Shaping a minibinder against an ACT domain

A glutamine sits on a β-strand of the target, an ACT domain-containing protein from Candidatus Egerieicola, offering hydrogen bonds through both its backbone and its side chain. A 65-residue minibinder was modeled against this strand and its surroundings. All structures here were computed, and the binding outcomes are predictions drawn from them rather than measurements.

Target sequence: MNQPQKVLVQVDVLPEVFRKVLEAKQLIATRQAKNSTDACRMVDLSRSAFYKYKDCISFYDEMQVEQTMALYFRLSDQPGVLSGVLKILSDHGANILTVTQNLPLDQVAAVTVTIRIDRKTTDLTALFDQLSEEPGVIEFRKI

Starting binder: DASYTLKNEDGKLYLIVNVDGEEETFKIKDYELFLELLQSDFFRSFRKYGKKGFKEFLKKAFKKE

Predicted complex (target, then binder):
């Protein structure tokens, strides 16, 4: 069978049962409800309906919020190039976890940076475009 | 063959240096020093001191751990 398809819809067009499922999940996540039984009672939702749909529907920001990725760079061997790259990453909200640098060859530094990002708030297209335009970045790629 | 890695592992800061397959780890106790290393031309130290000289330089600079 095919891979499951997902779509994004505005909450206010959802049938009431799905809105109640989302509300119940939110009450649990914010600790306003002690457990699923409590949350279902609070929103007037059957437990069977909750368990049937809870893994099928989520707020967008619950999907894949945090992601770790490694970026490989070939940088010019010039002062400030690496710090410029790190600044761009930080300005886009990336949390820098590791920076690994090999001995430069022919005035080119090979650097791997591991970052943690919030996929919802980080515009990866804009980030990668800015990295491609930064002086001293010869190439980079996600690995 | 030589490389270095600056690592922040839940607030614990490390410098890991690999020279010809031999790895040494230095604990960085000062966050200001960690930031200075991130912002400096650290690879230029490799060029200035050579692989063995750089390892010796780091031992002097960090002193211990």
């Amino acid at each position: 069978m095919n891979q499951p398809q997902k779509v994004l819809v505005q909450v206010d067009v959802l049938p009431e049962v799905f809105r109640k499922v989302l509300e119940a999940k939110q009450l649990i996540a914010t600790r306003q409800a002690k457990n699923s039984t409590d949350a279902c009672r609070m929103v007037d939702l059957s437990r069977s309906a909750f368990y049937k749909y809870k893994d099928c529907i989520s707020f967008y920001d619950e999907m894949q919020v945090e992601q770790t990725m490694a970026l490989y760079f070939r940088l010019s061997d010039q002062p400030g190039v690496l710090s410029g790259v790190l600044k761009i990453l930080s300005d886009h909200g990336a949390n820098i976890l590791t920076v690994t640098q090999n001995l430069p060859l022919d005035q080119v530094a090979a650097v791997t940076v591991t970052i943690r990002i919030d996929r919802k708030t980080t515009d990866l297209t804009a980030l990668f475009d800015q990295l491609s335009e930064e002086p001293g970045v010869i190439e980079f790629r996600k690995i | 063959d030589a490389s270095y890695t600056l690592k922040n592992e839940d607030g614990k800061l490390y410098l890991i240096v690999n020279v010809d397959g031999e790895e040494e780890t230095f604990k960085i106790k000062d966050y200001e020093l960690f930031l200075e290393l991130l912002q400096s031309d650290f690879f230029r130290s490799f060029r200035k001191y050579g692989k063995k000289g750089f390892k010796e330089f780091l031992k002097k600079a960090f002193k211990k751990e």

Initially, the binder's first strand paired with the target backbone at L97, V99, L103 and that glutamine, Q101. Binder L38 rested against target L86 and V99, and binder R47 formed a salt bridge with target D77. Each round made substitutions in the incumbent, the best binder so far, and was judged against it. Because substitutions came in groups, explanations for individual ones are inferences.

Round 1, T5Y+D41V+R44V, was predicted to destabilize the complex. Binder T5 had hydrogen-bonded to target T100, and binder R44 to the backbone of target D77, while D41 had no lasting contact. The variant could not be placed reliably, perhaps because both polar links were disturbed.

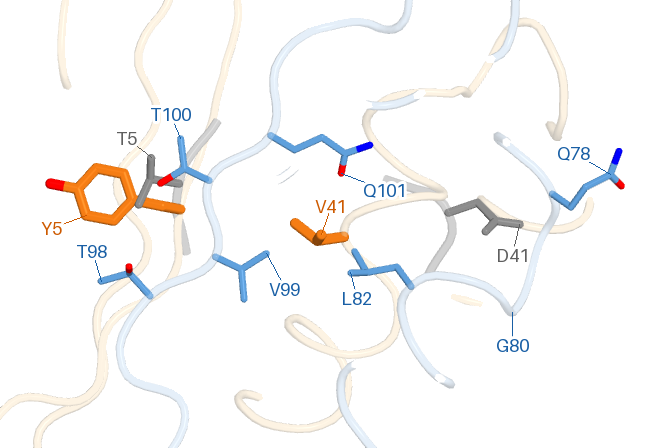
T5Y and D41V near target T100 and G80, with old side chains gray, new ones orange and target residues blue. These views use one predicted model apiece and draw its polar contacts as dashes; the text goes by what most predictions agree on, which may be fewer bonds.

In round 2, T5I+F43Y was expected to reduce affinity, again leaving the binding mode uncertain. Isoleucine lacks the hydroxyl that T5 offered target T100. Tyrosine added a hydroxyl to a ring that had lain against target Q101 and P104, where there may be little room.

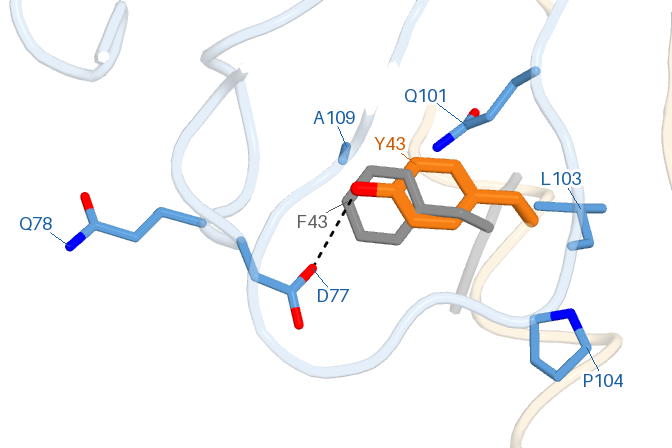
F43Y near target Q101, L103 and P104.

A2M+L6E+K7R followed in round 3 and was predicted to destabilize the complex. No dependable pose emerged. Binder A2 and L6 had paired with the backbone of target L103 and V99, and K7 had touched T98. A charge in place of L6 may have unsettled the pairing strand.

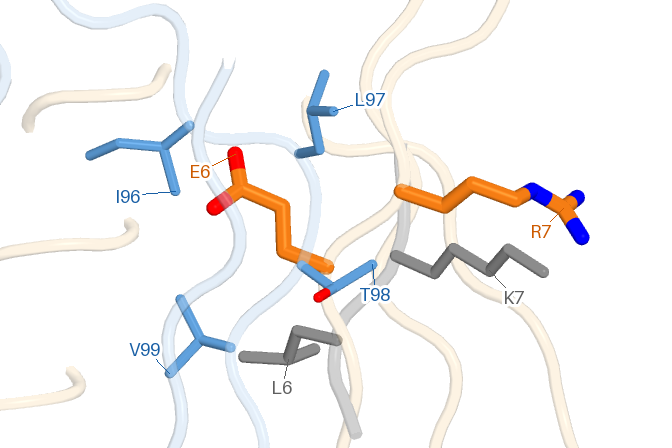
L6E and K7R near target I96 through V99.

Round 4 introduced Y4F+F34W+Q39Y, which was expected to enhance affinity and became the incumbent. Binder F4 kept only its backbone bond to target Q101. On the first helix, Y39 settled against target S83 and L86, where glutamine had only grazed S83. W34 just reached target I96 and L97, and binder L38 gained contact with I96. Fuller coverage of this largely nonpolar patch plausibly helped.

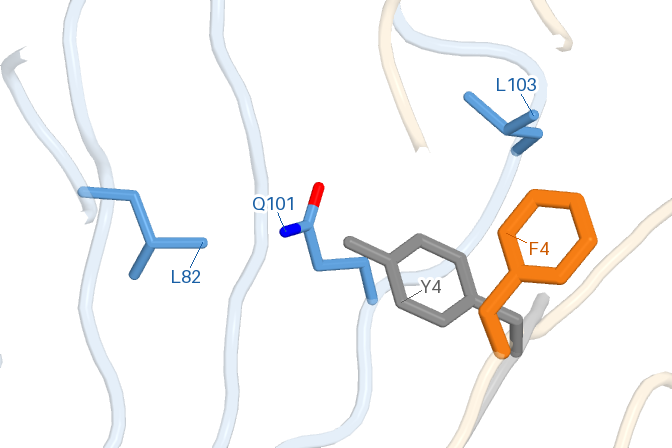
Y4F near target Q101 and L103.

With L35E+F43M, round 5 was predicted to stabilize the complex, and both substitutions were kept. Position 35 stayed clear of the target. Whereas F43 had been touching only target Q101, the flexible methionine lay along Q101, N102, L103 and P104. Binder R44 lost its bond to the target D77 backbone.

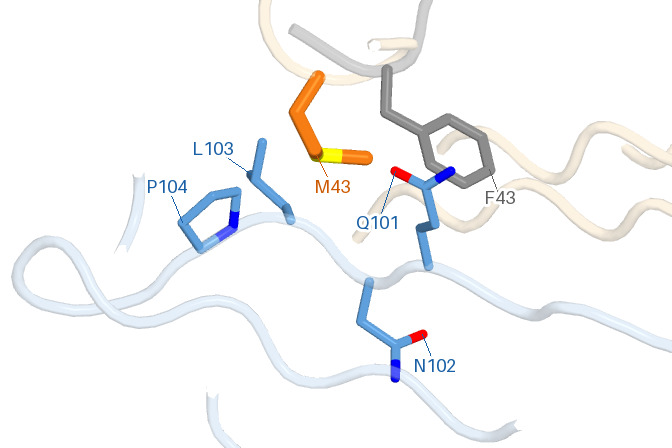
F43M near target Q101 through P104.

Round 6, F42L+F46Y, was expected to enhance affinity greatly and gave a new incumbent. The direct contacts explain little: position 42 still skimmed target Q101, and position 46 still leaned on L103. However, binder M43 gained a backbone hydrogen bond to target Q101, R44 met Q78, and R47 met P104, suggesting that the second helix had seated better.

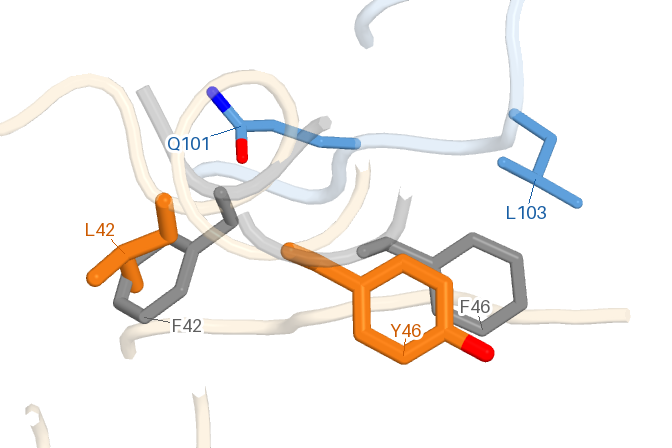
F46Y and F42L near target Q101 and L103.

For Y39F+R47D in round 7, the prediction was a strongly destabilized complex. F39 kept tyrosine's contacts and added target K87. Binder D47, though, lost the salt bridge to target D77 and nearly all packing against L103 and P104. Reversing the charge near an aspartate was the likelier cost.

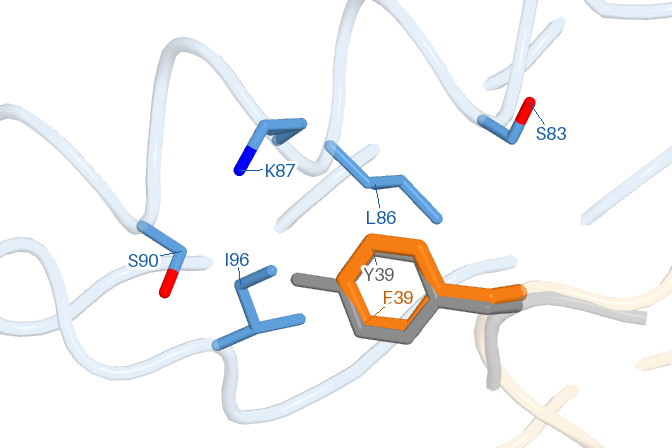
Y39F near target S83, L86 and K87.

Round 8 brought V19I+F26Y+Y31K, which was expected to enhance affinity and was carried forward. None of these positions held a contact with the target before or after, so any effect was presumably indirect. The backbones of binder S40 and L42 gained hydrogen bonds to target Q101, while binder L38 slipped off L86.

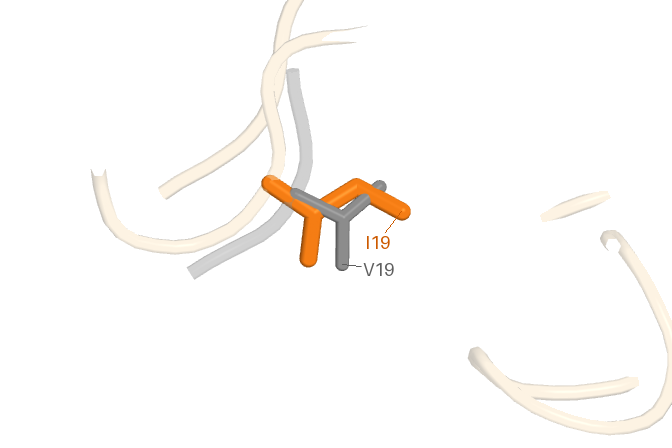
V19I, with no target residue close enough to be drawn.

In round 9, the reversions Y39Q+M43F were predicted to destabilize the complex severely. Phenylalanine still covered methionine's target partners, but without the backbone bond to Q101. Glutamine gave up the packing on target S83 and L86, and neighboring binder L38 lost I96 and V99. The ring at 39 may help hold the first helix in place.

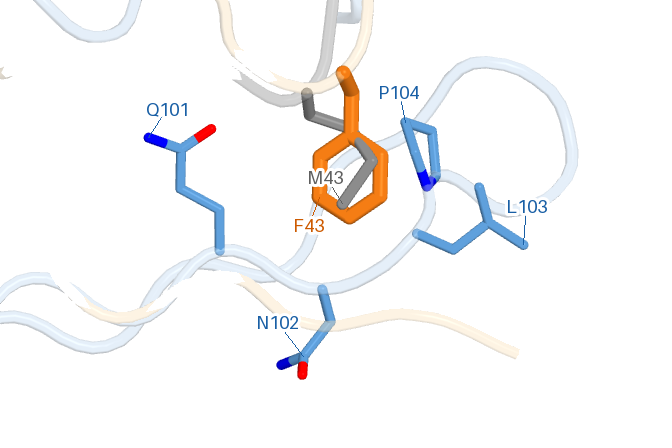
M43F near target Q101 through P104.

K7S+L38W+L42N, in round 10, was expected to reduce affinity sharply. Binder K7 had touched target T98, L38 had fitted against I96 and V99, and the L42 backbone had bonded to Q101. With no trustworthy model of the new complex, the cause remained unclear.

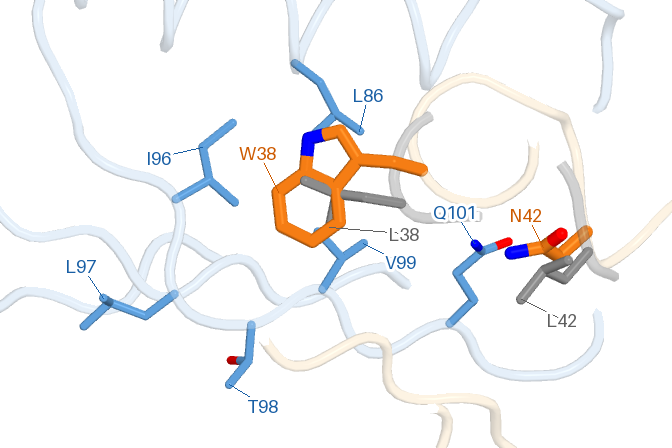
L38W and L42N near target I96, V99 and Q101.

Round 11 tested F4T+T5H+L38W and was predicted to destabilize the complex substantially. Binder T4 retained the backbone bond to target Q101, H5 bonded to T100, and W38 spread across I96 through V99. These contacts do not explain the loss. Tryptophan may be too bulky here, or removing the F4 ring may have loosened the binder's own packing.

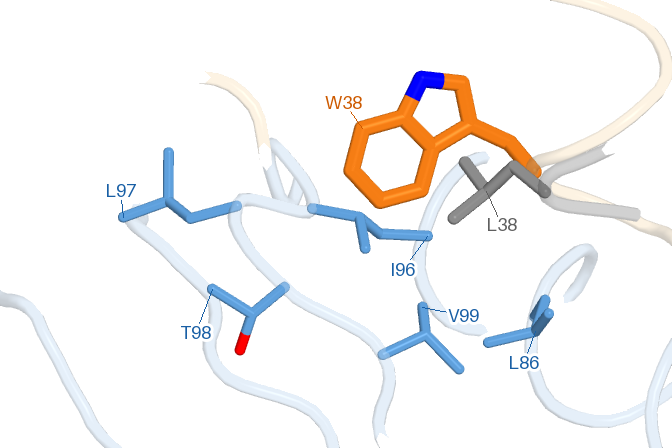
L38W near target L86 and I96 through V99.

A large reduction in affinity was expected from W34L+Y39N in round 12. The substitutions removed one ring at the edge of target I96 and L97 and another covering S83 and L86. No convincing pose remained, consistent with the first helix needing large side chains at one or both positions.

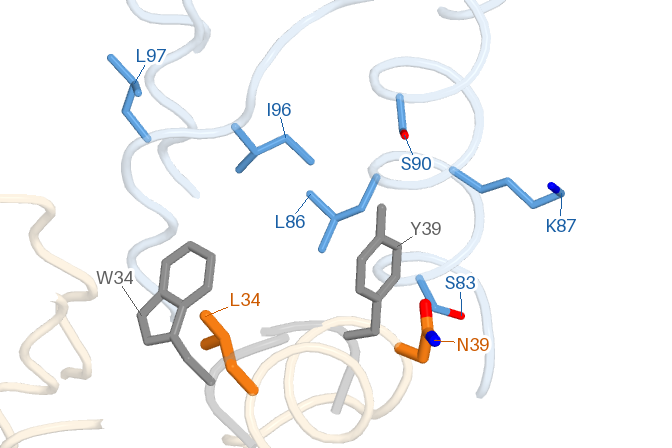
Y39N and W34L near target S83, L86, I96 and L97, with the variant laid onto the earlier design's pose.

Round 13, K7D+L13Y+G53K, was predicted to stabilize the complex and replaced the incumbent. Lysine had simply rested on target T98. Binder D7 formed a salt bridge with target R47 and hydrogen bonds with Y51 and T98, a good chemical match for a carboxylate. Positions 13 and 53 made no lasting target contact. Binder W34 pressed closer to target I96 and L97, although the bonds from binder S40 and L42 to Q101 disappeared.

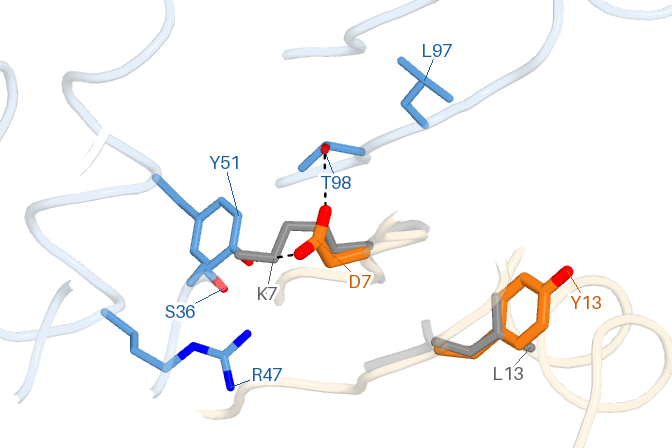
K7D and L13Y near target R47, Y51 and T98, with the old binder laid onto the new pose.

In round 14, S3E+Y14I+N18M was expected to reduce affinity. Binder E3 added a hydrogen bond to target N102, which serine had only touched. However, I14 lost tyrosine's faint contact with target N35 and R47, and M18 lost asparagine's hydrogen bond to S48. That polar region apparently gained nothing from hydrophobic replacements.

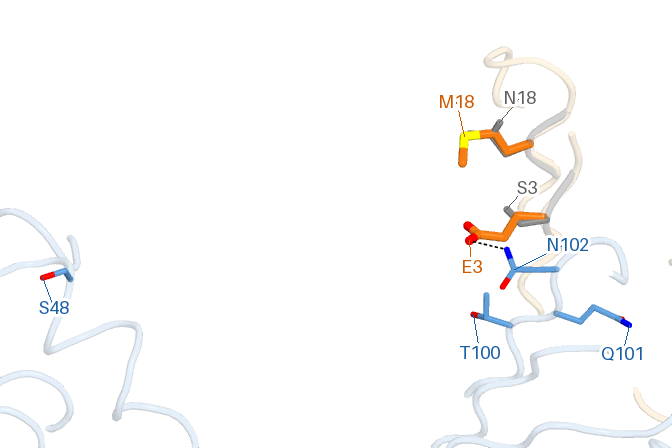
S3E and N18M near target N102 and S48.

Round 15 combined D7E+D10Q+Y46H and was predicted to destabilize the complex. Despite keeping the charge, binder E7 lost the links to target R47 and Y51 and only brushed L97 and T98, suggesting that side-chain length matters. Q10 lost a marginal contact with target R116, and H46 no longer reached L103.

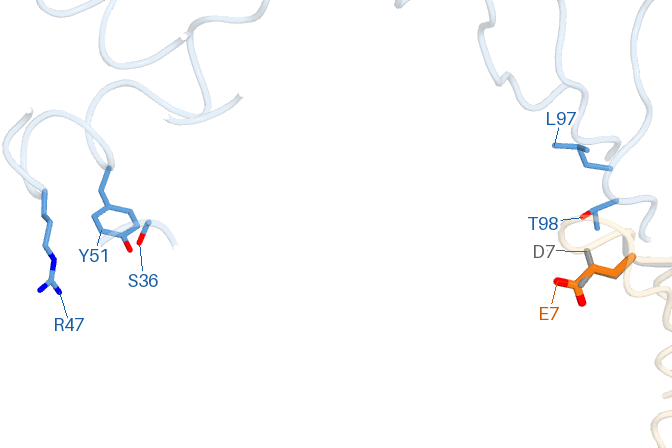
D7E near target R47, Y51 and T98.

D7N+R44I+R47A, in round 16, was expected to reduce affinity considerably. Neutral N7 kept only the hydrogen bond to target T98. Binder R44 and R47 had both been forming salt bridges with target D77; I44 merely touched P79, and A47 touched nothing. Charge pairing was thus lost at both ends of the interface.

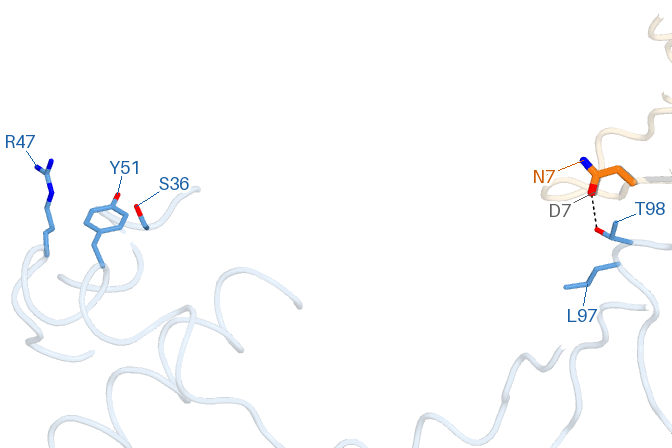
D7N near target R47, Y51 and T98.

For round 17, E9R+L42T+R47S, a marked destabilization was predicted. Binder E9 had bonded to target S36 and Y51 and paired with target R47. Arginine, plausibly repelled, kept none of this. T42 lost a faint touch on target Q101, and binder S47 could not bridge to D77.

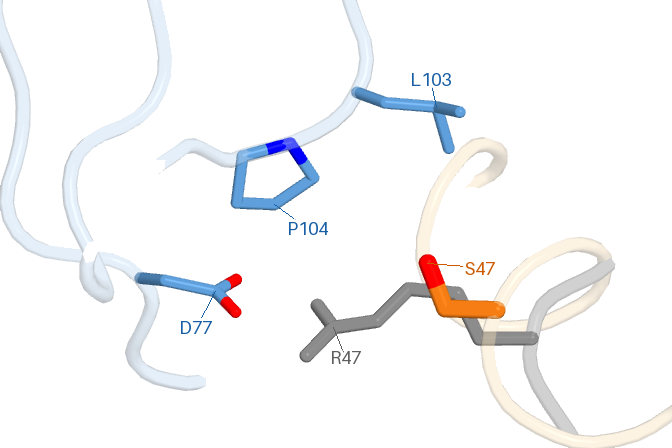
R47S near target D77, L103 and P104.

Round 18, W34R+L38A+M43Y, was expected to reduce affinity steeply, and its pose was unresolved. Binder W34 and L38 had together covered target L86, I96, L97 and V99, a surface poorly suited to a charged arginine and a tiny alanine. Tyrosine also replaced the methionine that had followed target Q101 through P104.

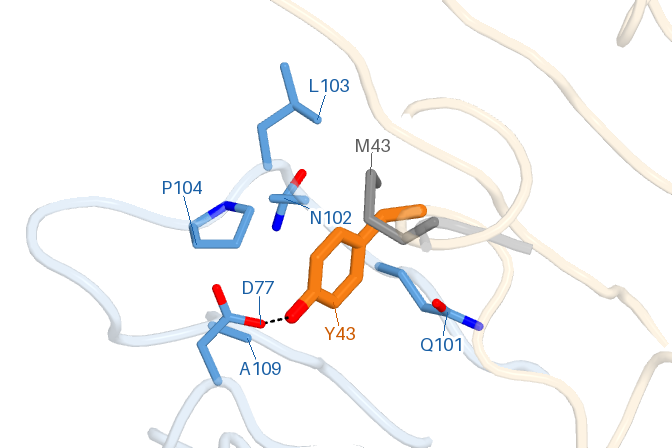
M43Y near target Q101 through P104.

The best design overall was the round 13 incumbent, carrying the substitutions from rounds 4, 5, 6, 8 and 13. Its interface was modeled with confidence, and its predicted affinity was far above that of the starting binder.

Final binder: DASFTLDNEDGKYYLIVNIDGEEETYKIKDKELWEELLYSDLMRSYRKYGKKKFKEFLKKAFKKE

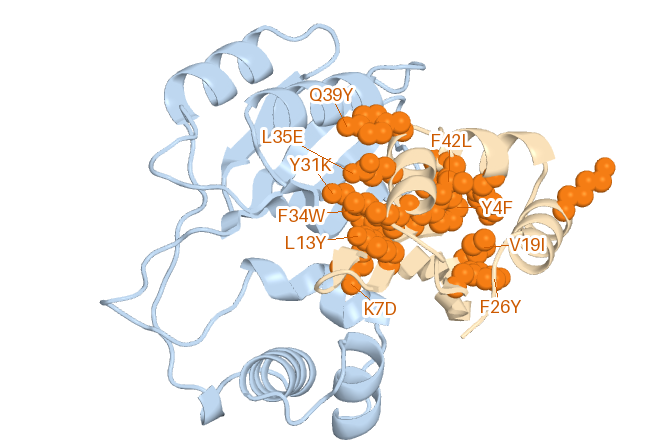
The whole final complex, with the target pale blue, the binder pale orange and side chains that differ from the start as orange spheres.

For this target, the predictions favor a binder strand that pairs with target L97 through L103, with threonine at binder position 5 facing T100. They favor W34, a medium-sized L38 and an aromatic residue at 39 over the target's L86, I96 and V99 patch, and flexible M43 with aromatic Y46 around target L103. Two oppositely charged regions complete the interface. Binder D7 and E9 meet target R47 and Y51, with polar N18 and E23 at nearby S48, while binder R44 and R47 meet target D77.

The predictions disfavor removing or reversing those charges, lengthening D7, shrinking the rings at 34 and 39, placing tryptophan or alanine at 38, and placing tyrosine at 43. Each of these was tested alongside other substitutions, so they are modeled tendencies rather than isolated effects.